Researcher: The target is a DUF3168 domain-containing protein from Bacillus: MKKLIQGVHEMLIDCVGTPLNIDVFYREADEENIKLPYLVYNSQSDSSLYKYKEDFTFTVELWGIDEHYGLLDEATDRIKKCINDNILHDCCSPLLVSSRFVSRMDVPVEDQRLRSKEVRFRVSYYE

The starting design is an 87-residue minibinder: HLSKKEKKAQEKRFRKEIKKLRRRVINLRNAVRAGKSKSDLERRFERIMKSLFPLGHRVRASGAVRLLMQVFDLFDMALEVLEMINN

Modelled complex:
Amino acid sequence: MKKLIQGVHEMLIDCVGTPLNIDVFYREADEENIKLPYLVYNSQSDSSLYKYKEDFTFTVELWGIDEHYGLLDEATDRIKKCINDNILHDCCSPLLVSSRFVSRMDVPVEDQRLRSKEVRFRVSYYE
Amino acid sequence: HLSKKEKKAQEKRFRKEIKKLRRRVINLRNAVRAGKSKSDLERRFERIMKSLFPLGHRVRASGAVRLLMQVFDLFDMALEVLEMINN
């Protein structure tokens, strides 16, 4: 689990954080001191046969203001491409890991100055 | 650090191993459907997994991503058969 999360974090930095200059956080960002745009992600375990395979859904939240709308779209496109190109396989070495893109959506936000996008992808780990 | 020729030969061997294991999984699925004993089915499943995991690690280490995806498909197929054995 710890090595899997490290690999996902590395992938998100390589695909989004570094090229787009977006801060990447696991579970929570300090909203009081955080600069927009930023990315925060979380994981949850899905039902699986625990003896041989574990499935996880990763949810990525991208946050910005109106001027970042195109940048957040590019970030979601990059995540999809990296998942489809199996970048996570390298990032999680030597684990047996597969991944697939699940969904992307615009997230309604009460504060009309903010923009949010959500990306979900699935990761399977075979042990 | 393998040559192009050596890597092609390695991938050919992997494809043969994947094909053999796929046949074993299919044969196991047929045995489940035929009502063979659960203890025999479990033993055959465990032998398949003892071959499949080392193959997966060797394919991953080789960098043959396309073949690794086939190994993952095979893992998923085998796990579906395990569910049939247990249900």

Where do they meet?

Modeller: Binder helices 2 and 3 face a target surface that includes Tyr50, Tyr52, Lys53, Asn86, His89, Asp90, the stretch from Ser93 to Ser98, Tyr126 and Glu127. All structures and binding effects here are model predictions, so experiments might show otherwise. Each round mutates the parent, the best binder so far.

Researcher: In helix 2, Arg60 hydrogen-bonds to target Ser93 and lies against Pro94 and Leu96. In helix 3, Leu79 contacts target Tyr52 and Lys53. Are arginine 60 to lysine and leucine 79 to lysine worth making?

Modeller: Probably not; binding is predicted to fall sharply, with no reliable docked structure. A positive charge beside target Lys53 may be unwelcome, but either mutation could be responsible.

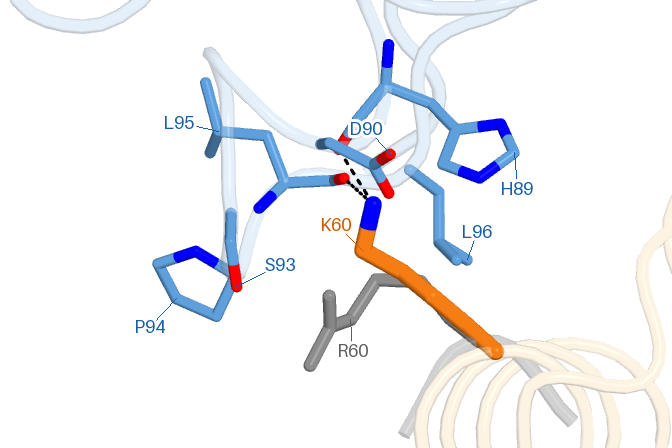
Arginine 60 to lysine near target Ser93, Pro94 and Leu96, with the old side chain gray, the new one orange and target residues blue. Only one of the repeated predictions is pictured each time, with dashes for its possible hydrogen bonds; the text follows the consensus of the predictions, so the two can differ.

Researcher: Glu46, in helix 2, only grazes target Tyr52. Would glutamate 46 to phenylalanine, with arginine 60 to isoleucine, hurt the binder's grip?

Modeller: Yes, it is predicted to weaken greatly, again without a dependable pose. Isoleucine cannot make arginine's hydrogen bond, though the two effects can't be separated.

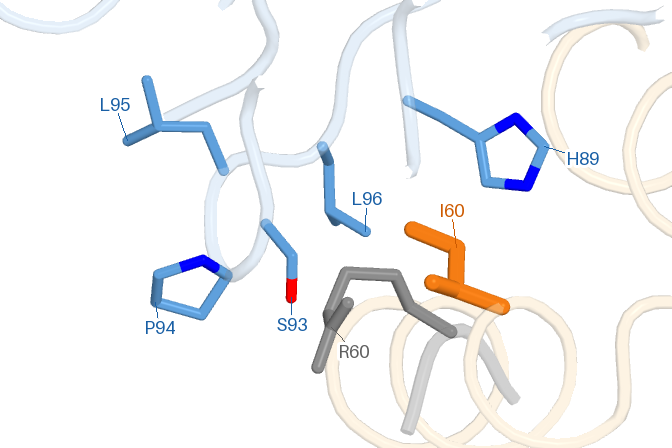
Arginine 60 to isoleucine near target Ser93, Pro94 and Leu96.

Researcher: Phe75, in helix 3, rests on target Leu96 and Tyr126. Is binding worse or better with phenylalanine 75 to histidine plus arginine 60 to serine?

Modeller: Much worse, as modelled. Binder Ser60 hydrogen-bonds to target His89 instead, and His75 keeps only target Tyr126. Both leave target Leu96, so lost nonpolar packing may contribute.

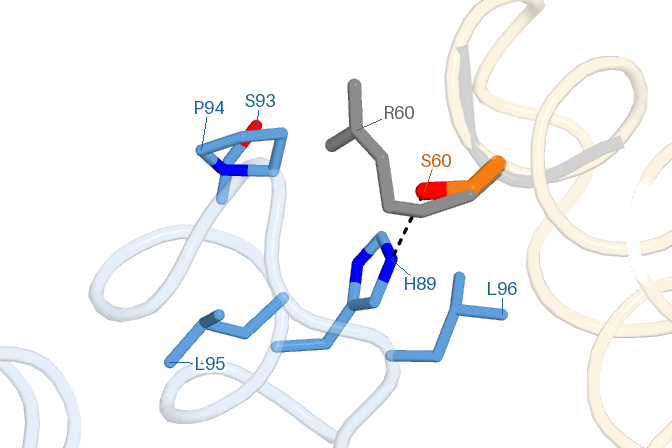
Arginine 60 to serine near target His89, Ser93 and Leu96.

Researcher: In helix 3, Val65 contacts target Asn86, which Met69 just brushes. Are valine 65 to lysine and methionine 69 to glutamate favourable or unfavourable?

Modeller: Favourable for predicted binding, and both enter the parent. Binder Lys65 forms a salt bridge with target Asp90, while Glu69 lightly touches target Asn86 and His89. Polar side chains plausibly suit this polar patch.

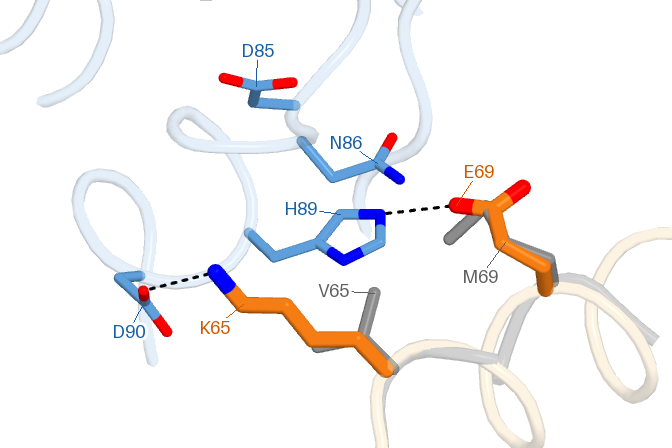
Valine 65 to lysine and methionine 69 to glutamate near target Asn86, His89 and Asp90.

Researcher: Ala34, in helix 1, has no lasting target contact. Is alanine 34 to glutamate worthwhile, together with phenylalanine 75 to methionine at target Leu96 and Tyr126?

Modeller: Probably, yes. A gain in binding is predicted, and both are kept. Binder Glu34 stays off the interface and Met75 touches only target Tyr126, while Lys65, Glu69 and Asp76 gain packing. Flexible methionine may let the helix settle, but neither mutation is tested alone.

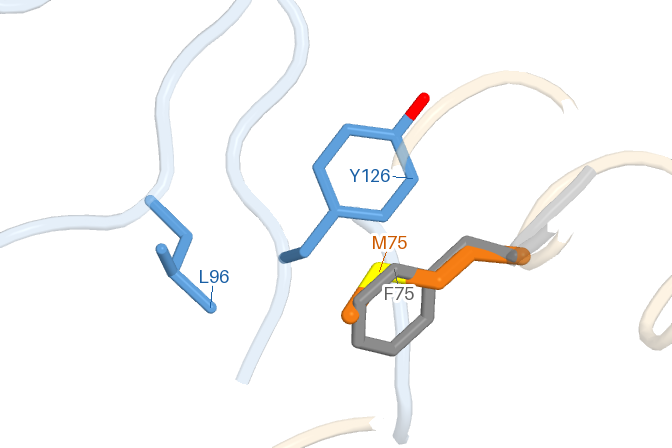
Phenylalanine 75 to methionine near target Leu96 and Tyr126.

Researcher: Arg66, in helix 3, makes no regular contact with the target. Would arginine 66 to glutamate hurt the grip?

Modeller: No, it is expected to improve it, and this becomes the parent. Binder Glu66 makes no steady contact either, but nearby Glu69 gains a hydrogen bond to target Ser98. The effect looks indirect, perhaps through altered local charge.

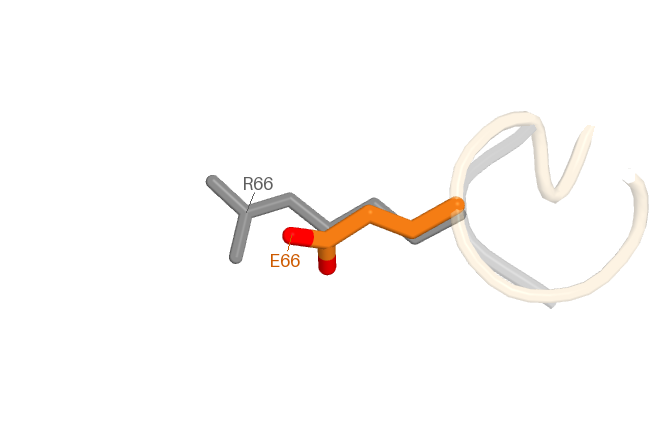
Arginine 66 to glutamate, with no target residue close enough to draw.

Researcher: Binder Lys65 now bonds to the backbone of target Asn86, leans on His89 and pairs with Asp90. Is binding worse or better with lysine 65 to valine?

Modeller: Far worse, by prediction. Valine only packs against target Asn86, and binder Arg60 and Glu69 lose hydrogen bonds too. This reversal isolates position 65, suggesting that lysine's reach and charge secure the whole patch.

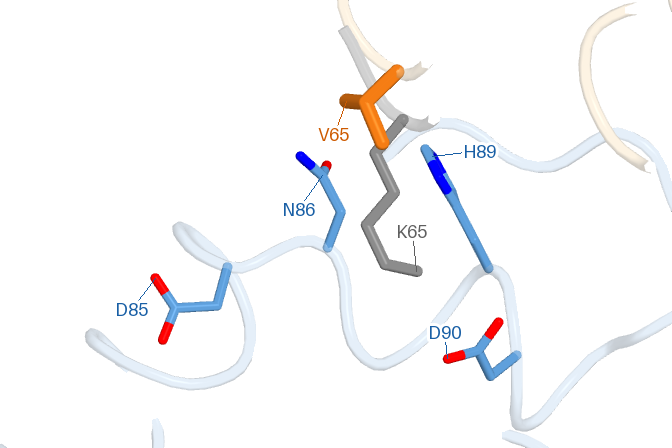
Lysine 65 to valine near target Asn86, His89 and Asp90.

Researcher: Phe45, in helix 2, lies on target Tyr52, and Arg60 now also bonds to the backbone of target Pro94. Are phenylalanine 45 to threonine and arginine 60 to lysine favourable or unfavourable?

Modeller: Unfavourable; modelled binding declines. Binder Thr45 loses the tyrosine. Lys60 keeps the bond to target Ser93 but trades the backbone of Pro94 for that of His89. Either difference could account for the drop.

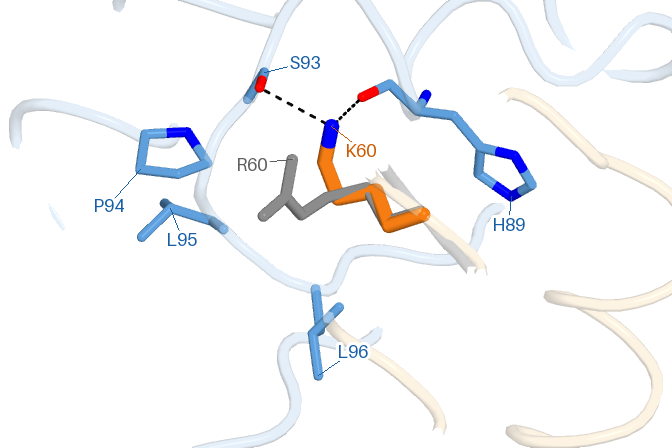
Arginine 60 to lysine near target His89, Ser93 and Pro94.

Researcher: At those same hydrogen-bonding positions, is arginine 60 to leucine with lysine 65 to valine worth it?

Modeller: Probably not; weaker binding is predicted. Binder Leu60 packs along target Ser93, Pro94 and Leu96 without hydrogen bonds, and Val65 gives up the salt bridge. The fall is smaller than with valine alone, so leucine can't be assigned the blame.

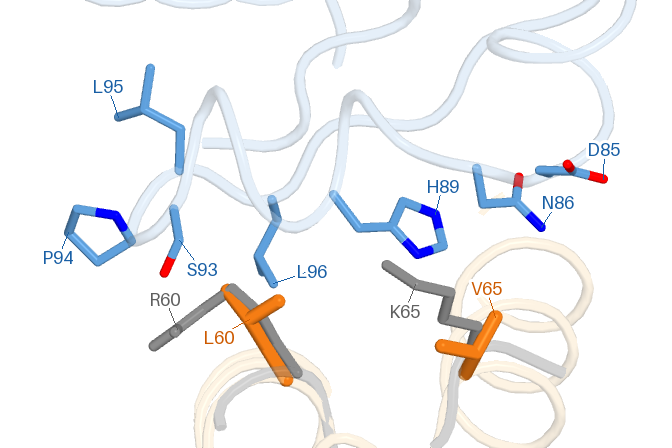
Arginine 60 to leucine and lysine 65 to valine near target Asn86, His89, Pro94 and Leu96.

Researcher: Gly56, in helix 2, skims target Leu96. Glu83, in helix 3, packs against target Tyr50 and hydrogen-bonds to it. Would glycine 56 to isoleucine and glutamate 83 to isoleucine hurt the grip?

Modeller: Yes, severely, according to the prediction. Binder Ile56 contacts target Leu96 while Arg60 loses it, suggesting crowding. Ile83 leaves target Tyr50 and merely brushes Leu49, so the missing hydrogen bond may matter too.

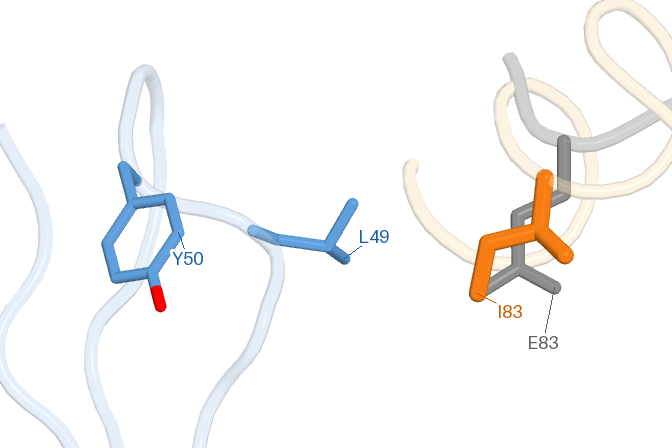
Glutamate 83 to isoleucine near target Leu49 and Tyr50.

Researcher: Back at target Asn86, His89 and Asp90, is binding worse or better with lysine 65 to glutamine?

Modeller: Much worse in the model. Glutamine retains only packing on target Asn86, and binder Glu69 loses its hold on target Asn86 and His89. Polarity alone seems insufficient: like valine, glutamine cannot form the salt bridge.

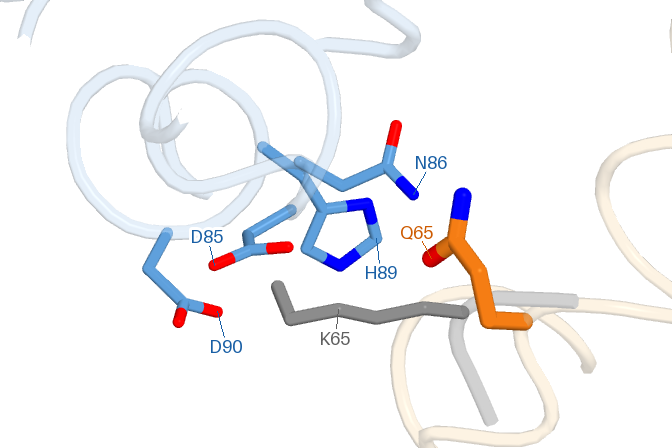
Lysine 65 to glutamine near target Asn86, His89 and Asp90.

Researcher: Binder Glu46 now hydrogen-bonds to target Tyr52. Glu69 touches target Asn86 and bonds to His89 and Ser98. How do you rate glutamate 46 to lysine with glutamate 69 to lysine?

Modeller: Strongly unfavourable for computed binding. Binder Lys46 hardly reaches the tyrosine, Lys69 has no stable contact, and Lys65 loses some of its own. Lysine cannot accept hydrogen bonds as glutamate does, which could matter at either position.

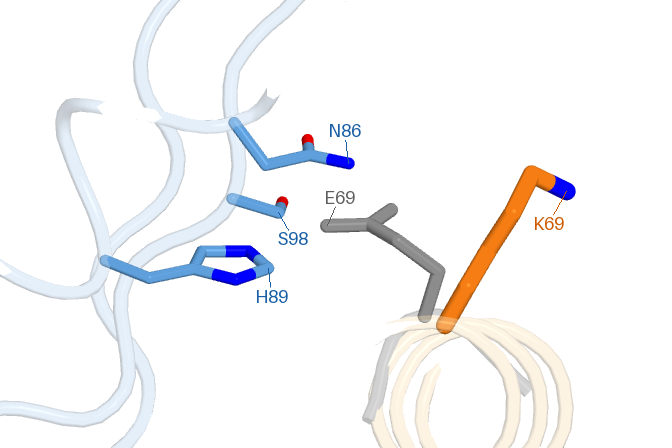
Glutamate 69 to lysine near target Asn86, His89 and Ser98.

Researcher: Phe72, in helix 3, spans target Leu96, Val97, Ser98 and Tyr126. Is phenylalanine 72 to leucine worth making?

Modeller: Probably not; binding is predicted to fall. Leucine loses target Leu96 and Val97, and binder Lys65 and Glu69 shed hydrogen bonds. The flat ring apparently covers this strand surface better than a smaller, branched side chain.

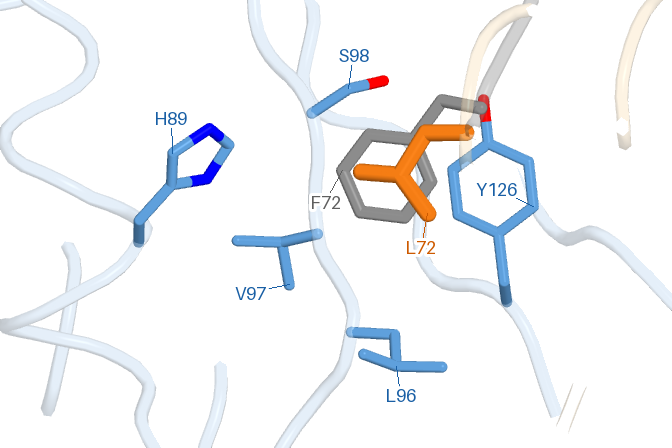
Phenylalanine 72 to leucine near target Leu96, Val97, Ser98 and Tyr126.

Researcher: Take phenylalanine 45 to leucine, at target Tyr52, with glutamate 69 to tyrosine, at target Asn86, His89 and Ser98. Would they hurt the grip?

Modeller: Yes, a large loss is predicted. Binder Leu45 leaves target Tyr52, and Glu46 loses its bond there. Tyr69 hydrogen-bonds to target Asn86 instead of His89 and Ser98. A bulky ring may fit glutamate's network poorly, though the pairing leaves that uncertain.

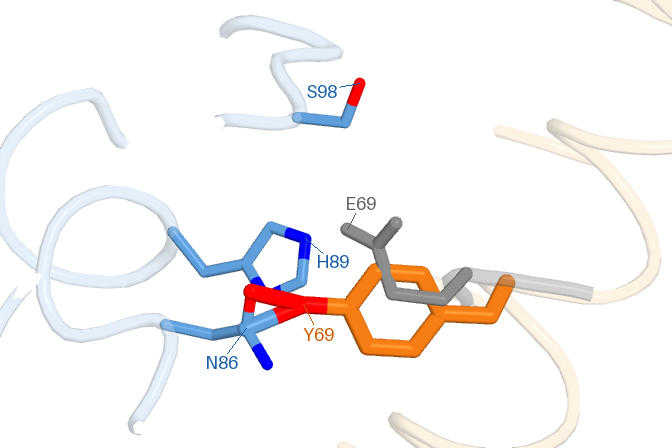
Glutamate 69 to tyrosine near target Asn86, His89 and Ser98.

Researcher: His57, in helix 2, rests against target Leu96. Is binding worse or better with histidine 57 to aspartate and, at target Tyr52, phenylalanine 45 to valine?

Modeller: Neither; predicted binding is about unchanged, and the parent stays. Binder Val45 and Glu46 lose their hold on target Tyr52, and Asp57 only grazes target Pro94 and Leu96. Unless the effects cancel, these contacts look dispensable, which shifts suspicion to the mutations paired with position 45 earlier.

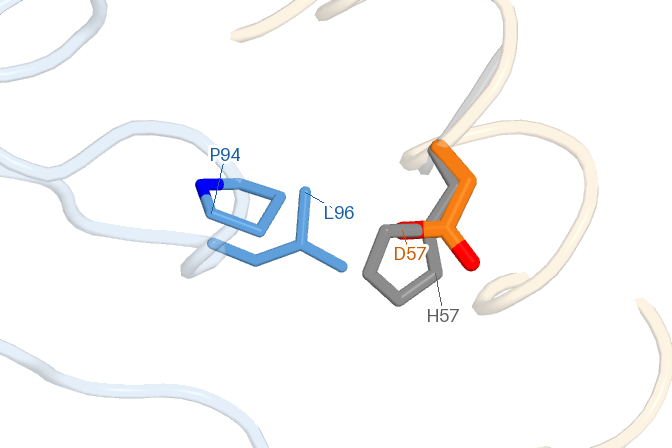
Histidine 57 to aspartate near target Pro94 and Leu96.

Researcher: Binder Leu79 still contacts target Tyr52 and Lys53, and Glu83 bonds to target Tyr50. Are leucine 79 to lysine and glutamate 83 to aspartate favourable or unfavourable?

Modeller: Very unfavourable as predicted, with no trustworthy pose. Both designs carrying Lys79 fare this way, consistent with repulsion from target Lys53. Still, neither isolates it, and aspartate may be too short for target Tyr50.

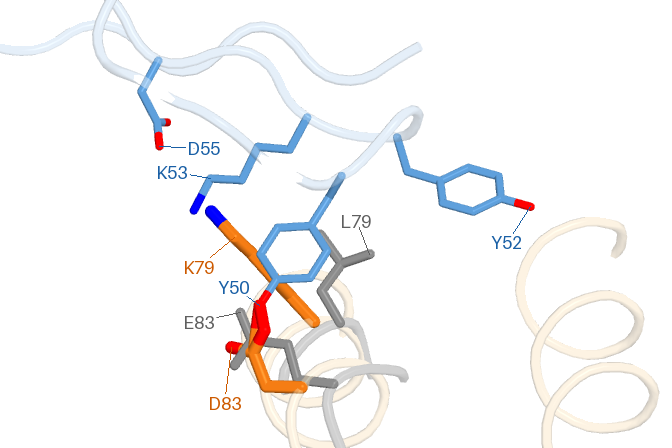
Leucine 79 to lysine and glutamate 83 to aspartate near target Tyr50, Tyr52 and Lys53.

Researcher: Phe53, in helix 2, touches target Tyr52, Leu96, Tyr126 and Glu127. Is phenylalanine 53 to valine worthwhile, with phenylalanine 72 to tryptophan on the neighbouring strand surface?

Modeller: Probably not; expected binding drops steeply. Binder Trp72 keeps the old contacts, adds target Ser124 and bonds to the backbone of Val97, but Val53 retains only target Tyr126. Shrinking position 53 may leave a gap, or tryptophan may displace the helices.

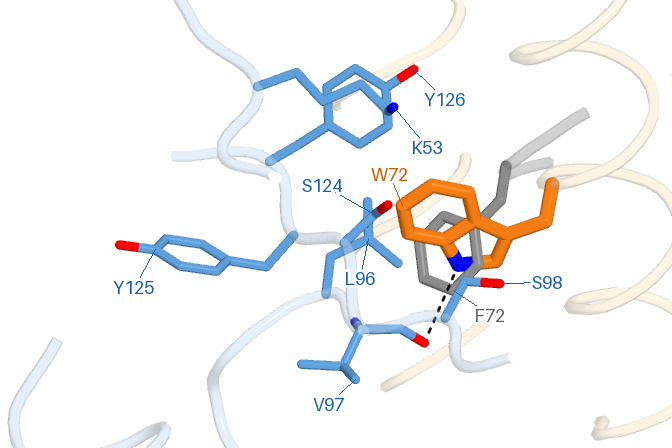
Phenylalanine 72 to tryptophan near target Leu96, Val97, Ser124 and Tyr126.

Researcher: Leu68, in helix 3, sits against target His89. Would leucine 68 to isoleucine, plus phenylalanine 53 to tyrosine at that aromatic contact with target Tyr52 and Tyr126, hurt the grip?

Modeller: Yes, greatly, in the prediction. Binder Tyr53 bonds to the backbone of target Tyr52 but leaves Leu96, Ile68 makes only glancing contacts, and Arg60 shifts from target Pro94 toward His89. The added hydroxyl or the altered branching may disturb a close fit.

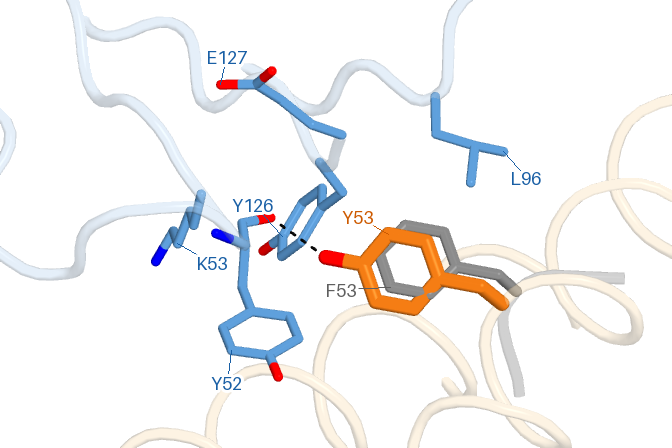
Phenylalanine 53 to tyrosine near target Tyr52, Leu96 and Tyr126.

Researcher: Which design is best overall?

Modeller: The parent from round six, with a confidently modelled interface and far better predicted binding than the start. It carries Glu34, Lys65, Glu66, Glu69 and Met75: HLSKKEKKAQEKRFRKEIKKLRRRVINLRNAVREGKSKSDLERRFERIMKSLFPLGHRVRASGAKELLEQVFDLMDMALEVLEMINN

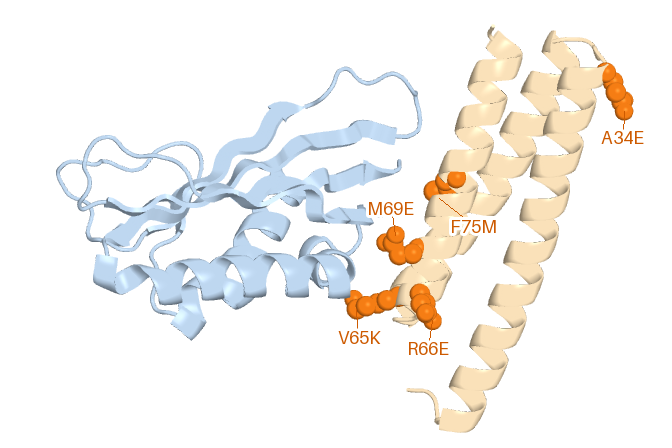
The final complex, with the target pale blue, the binder pale orange and side chains that differ from the start as orange spheres.

Researcher: What does this target want from a binder?

Modeller: The predictions favour a nonpolar centre bordered by specific polar contacts. Single mutations support lysine at binder position 65, reaching target Asp90; phenylalanine at 72, covering target Leu96 to Ser98 and Tyr126; and glutamate over arginine at 66, outside direct contact.

Paired mutations give less certain support to binder Phe53 and Met75 at target Tyr126, Leu79 at target Tyr52 and Lys53, and a small residue at 56. They also favour hydrogen bonding from binder Glu69 to target His89 and Ser98, from Glu83 to target Tyr50 and, tentatively, from Arg60 to the target loop at Ser93. Binder Asp76 pairs with target Lys53 but is never varied, while positions 45 and 57 appear tolerant.

The predictions argue against valine or glutamine at 65, leucine at 72 and, less firmly, lysine at 69 or 79. They also discourage accepting a new contact that comes at the expense of its neighbours.